Biochemist: What is the target, and where does the antibody sit?

Structural biologist: It is a cupin domain-containing protein from Spirochaetota. The antibody Fv is modelled against a site made mostly of loops, including the N-terminus, with some neighbouring strands. All the structures and binding effects here come from computation, not measurement.

Biochemist: The target sequence is: MIKKKNEMVTSVREKMRGGNGSVLATSLMDEGTIAHCRLFSELKLEKGCSIGQHDHVNETEYYLITGGQGIVTEADGEKTVSAGDLVITGGGASHAIRNEGDEPLTFIALIILD

The starting Fv is: VH: QVQLVQSGAEVKKPGASVKVSCKASGYNFDGYIHHWVRQAPGQGLEWMGRIFNDGINAKYAPRLQDRVTMTRDTSTSTVYMELSSLRSEDTAVYYCARFSSLLPNYWGQGTTVTVSS VL: DVVMTQSPLSLPVTLGQPASISCKSSQSLDDPDLGTNLNWFQQRPGQSPRRLIYEASKRDSGVPDRFSGSGSGTDFTLKISRVEAEDVGVYYCMQMDYNSVTFGQGTRLEIK

Modelled complex:
């Protein structure tokens, strides 16, 4: 089976989780389609956009960076991420991510429920 | 053209089981979840459950959990709902549906199940 | 489980006049990642239900602009600006999340 791009909906999330600007969210699979998964999306942040600090309880969020460069804020500080890097946040841990670079920051976000 | 076509009407006695089929066409069946909703005569809509796209996992309404089973067959693009230990209050129109938060929703035409003693 | 409560349950309306239907949920339907998961459905006599509104306020394709949805949190409203004869039927609010789908009791709209 191949799901075509025109079967995917892109929406805009403003000030996501208290961040700055907009996040373009493309739903790869709707909530409730995949067992134990509540989010499977491609996210795009233009320069200056962010997702604010938040925790993941009874779930784990994975960001697979696919383009650009981002700054992830974890409990122990800020860390730079780039294409190919995997950000893993669960067990009550918290994170934020922002794009201070010149290229769009793109990543796949996946939330798996405990 | 997206279509959900359901099996025909059924008449059953109390204590029997019924299995309703819903054949999907016009989309990539495996990429979507399917729900079952029923409506007793003159009553509102009652969600029965859904089957996840893995064909193994399902979520059922707590009131029906002990009596309902949902399955799917990817090779025929068909979803099934089986309700056992039928009672007169199970008399209803049974709908299959493809729900989505952002994409269009589609409903089957409904299958009347009559449970009479 | 989420409980969805509609009012009124019966709504007689004069042709050309506005109609308003309330839906209250037992818990917030706002999701910070996925949006507000509140839908409105119409069921005309003898037909399968049809979605009118998704994400509380967005009209589905082909739905006339006399239908509008509003609200957030636990309180939602469907409005019909000018009721037409074809609007006769039962209207349901619905929440959907990973755990469950819940319908309101339905509001029967009739022309008086």
């Amino acid at each position: 089976m191949i799901k075509k791009k025109n079967e995917m909906v892109t929406s805009v999330r403003e000030k996501m989780r208290g961040g700055n600007g907009s996040v373009l969210a493309t739903s790869l699979m709707d909530e409730g389609t995949i067992a134990h998964c509540r989010l499977f999306s491609e996210l795009k942040l233009e320069k200056g956009c962010s997702i604010g600090q938040h925790d993941h309880v009874n779930e784990t969020e994975y960001y697979l960076i696919t383009g650009g460069q981002g700054i992830v804020t974890e409990a122990d500080g800020e860390k730079t991420v780039s294409a190919g890097d995997l950000v893993i946040t669960g067990g009550g841990a918290s994170h934020a991510i922002r794009n201070e670079g010149d290229e769009p920051l793109t990543f796949i976000a996946l939330i798996i429920l405990d | 053209q997206v279509q959900l076509v359901q099996s025909g009407a059924e008449v059953k006695k109390p204590g029997a089981s019924v299995k309703v089929s819903c054949k999907a066409s016009g989309y990539n069946f495996d990429g979507y979840i399917h729900h079952w909703v029923r409506q007793a005569p003159g009553q509102g809509l009652e969600w029965m459950g859904r089957i996840f796209n893995d064909g193994i996992n399902a979520k059922y309404a707590p009131r029906l959990q002990d009596r309902v089973t949902m399955t799917r067959d990817t090779s025929t693009s068909t979803v099934y709902m089986e309700l056992s230990s039928l009672r007169s209050e199970d008399t209803a129109v049974y709908y299959c549906a493809r729900f989505s938060s952002l994409l269009p929703n589609y409903w089957g035409q409904g299958t009347t199940v009559t449970v009479s003693s | 489980d989420v409980v969805m409560t509609q009012s009124p349950l019966s709504l007689p309306v004069t042709l050309g006049q506005p109609a308003s239907i309330s839906c209250k949920s037992s818990q917030s339907l706002d999701d910070p990642d996925l949006g507000t998961n509140l839908n409105w459905f119409q069921q005309r006599p003898g037909q399968s239900p049809r979605r009118l509104i998704y994400e509380a306020s967005k009209r589905d394709s082909g739905v006339p602009d006399r239908f509008s949805g509003s609200g957030s949190g636990t309180d939602f409203t469907l409005k019909i600006s000018r009721v037409e004869a074809e609007d006769v039927g039962v209207y349901y609010c619905m929440q959907m999340d990973y755990n469950s789908v819940t319908f309101g009791q339905g509001t029967r709209l009739e022309i008086k």

Numbering runs sequentially along each chain. H: and L: mark heavy and light chain residues, and target residues have no prefix. What happens in the first round, with H:G31N, H:N57P and L:D33N?

Structural biologist: They are predicted to weaken binding greatly, so the start stays. Originally, H:G31 grazes the target, H:N57 rests on A35, and L:D33 forms salt bridges with R17 and R38. The variant cannot be placed reliably. Losing the charge that pairs with those arginines may matter, though proline could also distort its loop.

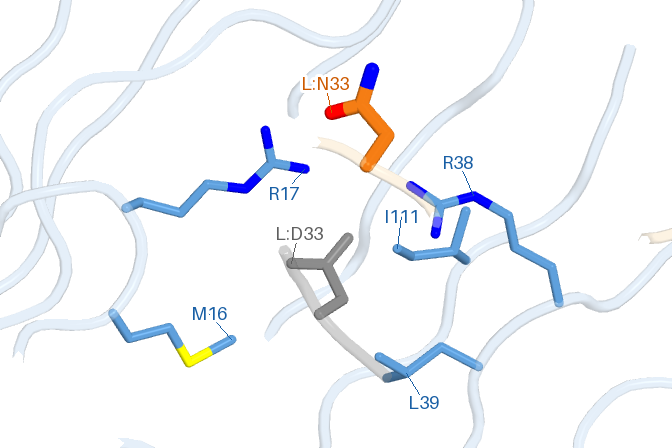
L:D33N, overlaid on the earlier pose near M16, R17, R38 and L39, with the old side chain gray, the new one orange and target residues blue. These views use one predicted model apiece and draw its polar contacts as dashes; the description keeps to bonds found in a majority of the models.

Biochemist: What about H:F52L, L:D31Y and L:L34K?

Structural biologist: This set is predicted to diminish binding sharply. In the start, H:F52 covers G32, I34 and A35, L:D31 pairs with R38, and L:L34 lies against E31 and L39. No dependable pose emerges, but the replacements remove a ring from that loop patch, delete an acid and introduce positive charge near R13, all plausible costs.

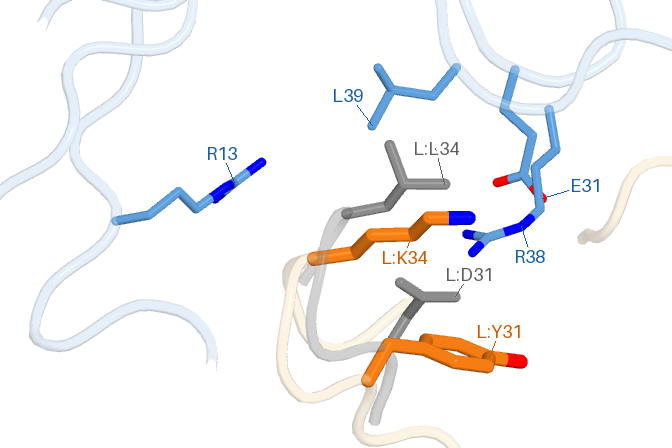
L:L34K and L:D31Y, overlaid on the earlier pose beside R13, E31, R38 and L39.

Biochemist: And H:G31L with L:P32D?

Structural biologist: Predicted binding is essentially unchanged, and neither is kept. Leucine settles against M1, K3 and M29, which glycine only brushes, and aspartate adds a salt bridge to proline's contact with R17. However, hydrogen bonds from H:N28 to I2 and H:Y32 to E7 disappear, perhaps cancelling the gains.

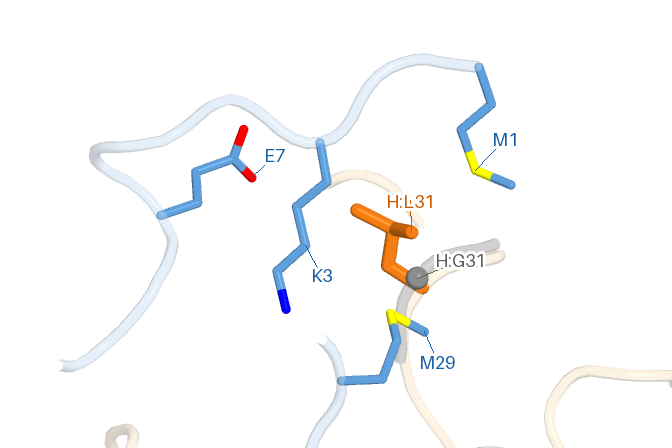
H:G31L with M1, K3, E7 and M29.

Biochemist: How do H:R50Y and H:L102W fare?

Structural biologist: They are predicted to weaken binding. Tyrosine meets G32 more fully than arginine, and tryptophan extends beyond V9 to R13 and S27, while H:N53 loses touch with I34. These mostly added contacts do not explain the decline.

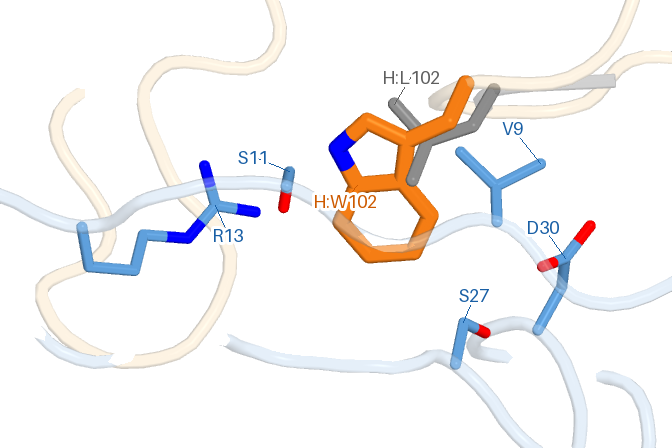
H:L102W among V9, S11, R13, S27 and D30.

Biochemist: What comes of H:N53A, L:P32Y and L:Y98S?

Structural biologist: Binding is predicted to weaken greatly. In the start, H:N53 contacts T33 and I34, L:P32 meets R17, and L:Y98 nestles among E31, G32, H36, C37 and L113, hydrogen bonding to the H36 backbone. Serine probably cannot fill that space, although the variant has no trustworthy pose to confirm it.

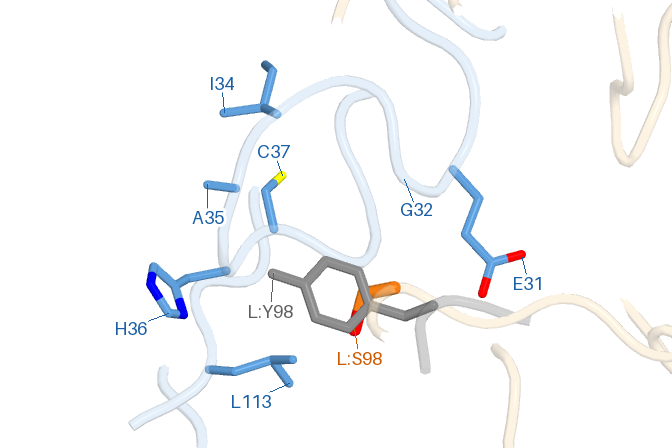
L:Y98S with E31, G32, H36, C37 and L113.

Biochemist: And H:G31S with H:F52Y?

Structural biologist: The pair is predicted to diminish binding severely, leaving the start as the best design so far. The new contacts are too uncertain to describe. Perhaps an added hydroxyl fits poorly where H:F52 meets G32, I34 and A35, but serine's effect cannot be separated out.

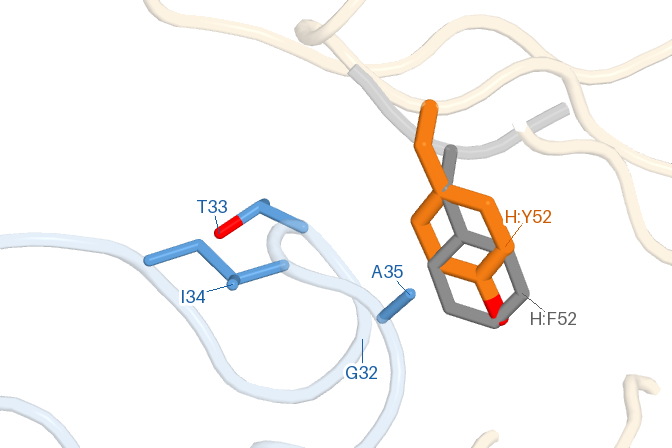
H:F52Y beside G32, T33, I34 and A35.

Biochemist: The next round has H:D30Y, H:R50H and H:N53T. What follows?

Structural biologist: Together they are predicted to boost binding, and all carry forward. Threonine retains asparagine's backbone hydrogen bond with T33 and adds one from its side chain, possibly steadying the loop. Tyrosine rests on M1 as aspartate does, and histidine, like arginine, only skims G32. No single replacement can take the credit.

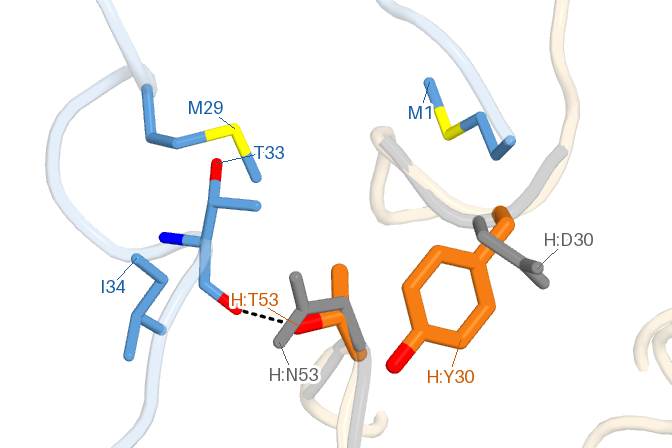
H:N53T and H:D30Y with M1, M29, T33 and I34.

Biochemist: What do H:S101R and H:L103E do on that background?

Structural biologist: They are predicted to strengthen binding, giving a new best design so far. Where serine hardly reaches D30, arginine makes a backbone hydrogen bond to it and a salt bridge with E31. Glutamate trades leucine's contact with V9 for a salt bridge with K3. Matching these charges probably outweighs a new close approach between the acidic L:D31 and E31.

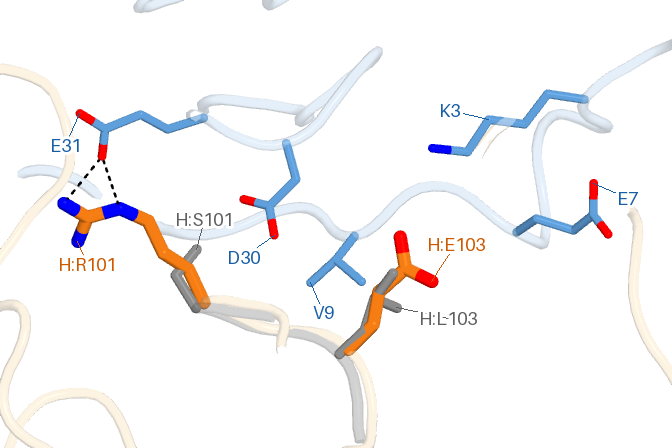
H:L103E and H:S101R with K3, V9, D30 and E31.

Biochemist: How about H:D54V, H:E103R and L:E55W?

Structural biologist: That combination is predicted to weaken binding greatly and is dropped. Arginine reaches E7, V9 and D30, but puts positive charge beside K3 in place of a salt bridge. Tryptophan lies on S11, giving up glutamate's pairing with R13. Position H:54 stays marginal, while H:F52 slips off G32 and I34. Both charge mismatch and disturbed packing may contribute.

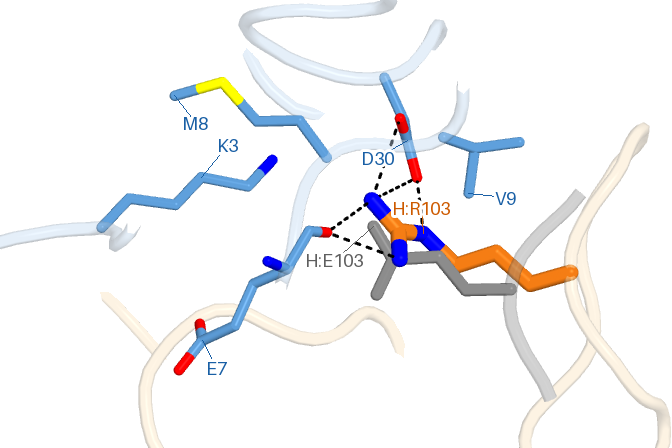
H:E103R near K3, E7, V9 and D30.

Biochemist: And H:H50R, H:T53N and L:P32D?

Structural biologist: These are predicted to diminish binding, so none stays. Asparagine lacks threonine's extra hydrogen bond to T33, position H:50 still just brushes G32, and aspartate touches R17 as proline does, this time without a salt bridge. The contacts change little, leaving the cause uncertain.

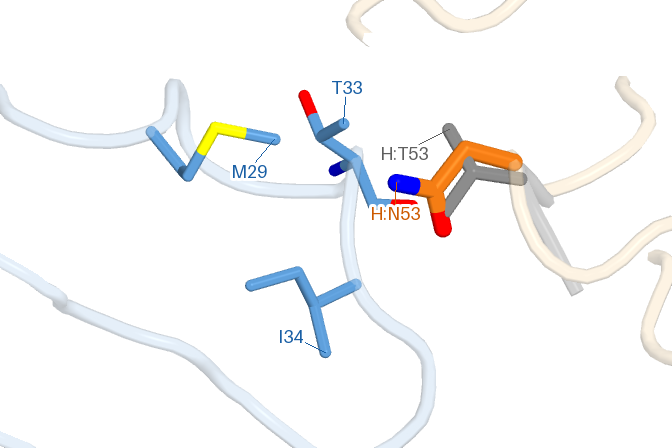
H:T53N beside M29, T33 and I34.

Biochemist: What is the result of H:N57T with L:G35M?

Structural biologist: Binding is predicted to weaken, and the pair is set aside. Threonine preserves the contact with A35. Methionine finds no stable partner where glycine grazes R13. Although L:D33 gains a backbone hydrogen bond to R13, L:L34 loses its own and L:E55 loses its salt bridge, suggesting that the added bulk shifts this region.

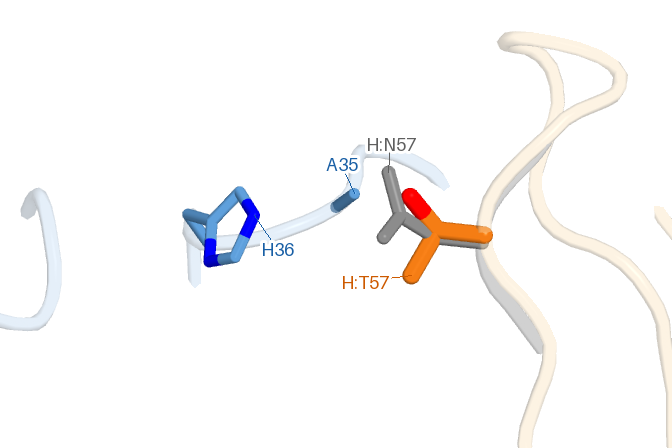
H:N57T next to A35 and H36.

Biochemist: What about H:T53N, H:S100K and H:L102D?

Structural biologist: They are predicted to diminish binding sharply, so the best design so far stands. Lysine turns serine's hydrogen bond with D30 into a salt bridge, but sits near the positive K3, which loses its pairing with H:E103. Aspartate replaces leucine against the nonpolar V9, probably a poor setting for a charge. Asparagine again forgoes the extra bond to T33.

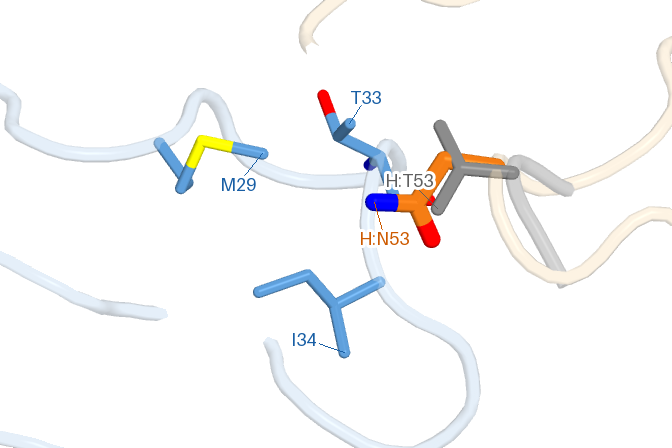
H:T53N with M29, T33 and I34.

Biochemist: And H:Y30D, H:I33A and H:T53N?

Structural biologist: This round is predicted to boost binding, and its replacements are kept. Each actually reduces direct contact: aspartate with M1, and alanine and asparagine with T33. But H:H50 now hydrogen bonds to the G32 backbone, and H:F52 gains contact with T33. The smaller alanine may let its neighbours settle closer, though no variant isolates it.

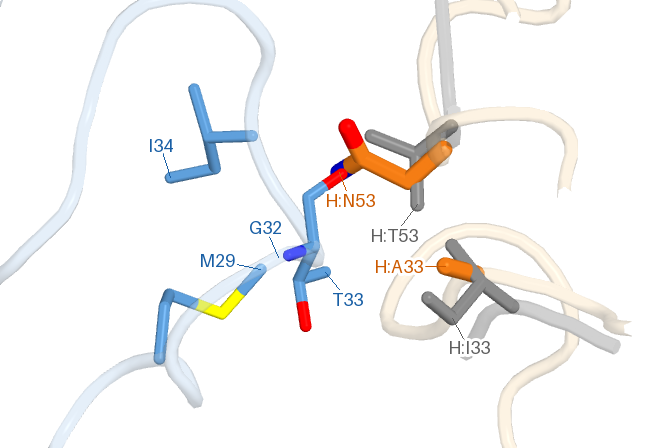
H:T53N and H:I33A with M29, G32, T33 and I34.

Biochemist: How do H:F99M, H:R101L and L:G35Y compare?

Structural biologist: They are predicted to weaken binding and are not retained. Leucine keeps arginine's backbone bond to D30 but cannot pair with E31. Methionine loses phenylalanine's faint contact with D30, while tyrosine leans on R13 more than glycine does. Elsewhere, H:S100 releases D30, and L:D33 leaves M16 and L39. The missing salt bridge is one plausible cause among several.

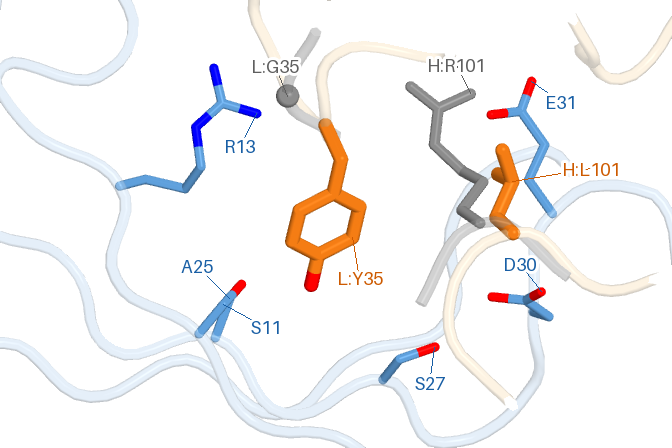
H:R101L and L:G35Y with R13, D30 and E31.

Biochemist: Which design comes out best overall?

Structural biologist: The one from round thirteen, which differs from the start by H:I33A, H:R50H, H:S101R and H:L103E. Together these are predicted to strengthen binding greatly, with a confidently modelled interface.

Its sequence is: VH: QVQLVQSGAEVKKPGASVKVSCKASGYNFDGYAHHWVRQAPGQGLEWMGHIFNDGINAKYAPRLQDRVTMTRDTSTSTVYMELSSLRSEDTAVYYCARFSRLEPNYWGQGTTVTVSS VL: DVVMTQSPLSLPVTLGQPASISCKSSQSLDDPDLGTNLNWFQQRPGQSPRRLIYEASKRDSGVPDRFSGSGSGTDFTLKISRVEAEDVGVYYCMQMDYNSVTFGQGTRLEIK

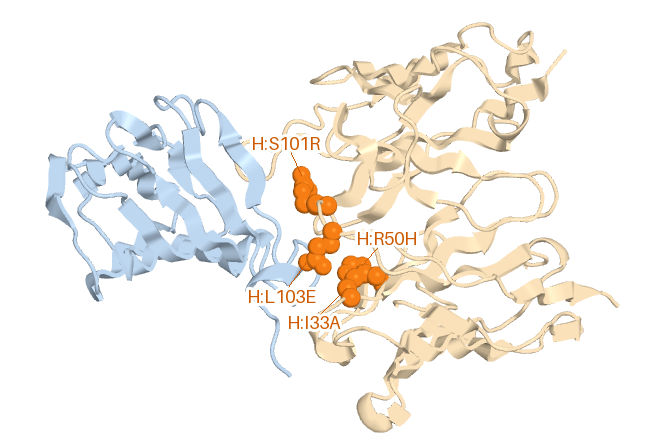
The whole final complex, with the target pale blue, the binder pale orange and side chains differing from the start as orange spheres.

Biochemist: So what does this target want from a binder?

Structural biologist: The predictions favor a close fit around the loop from D30 to C37, with phenylalanine at H:52, tyrosine at L:98, and hydrogen bonds from H:H50, H:S100 and the backbone of H:53. Either asparagine or threonine can serve at H:53, and the best combination has a small residue at H:33.

Around that loop, they favor locally matched charges: arginine at H:101 for E31, and acids at H:103 for K3, L:33 for R17 and R38, and L:55 for R13. Leucines at H:102 and L:34 suit V9 and L39.

They disfavor variants that remove or reverse those charges, alter those aromatic rings, put charges in place of those leucines, or add bulk at L:35. Because the replacements come in groups, each preference is an inference. Extra contact alone does not reliably improve predicted binding, so check what a new side chain costs its neighbours.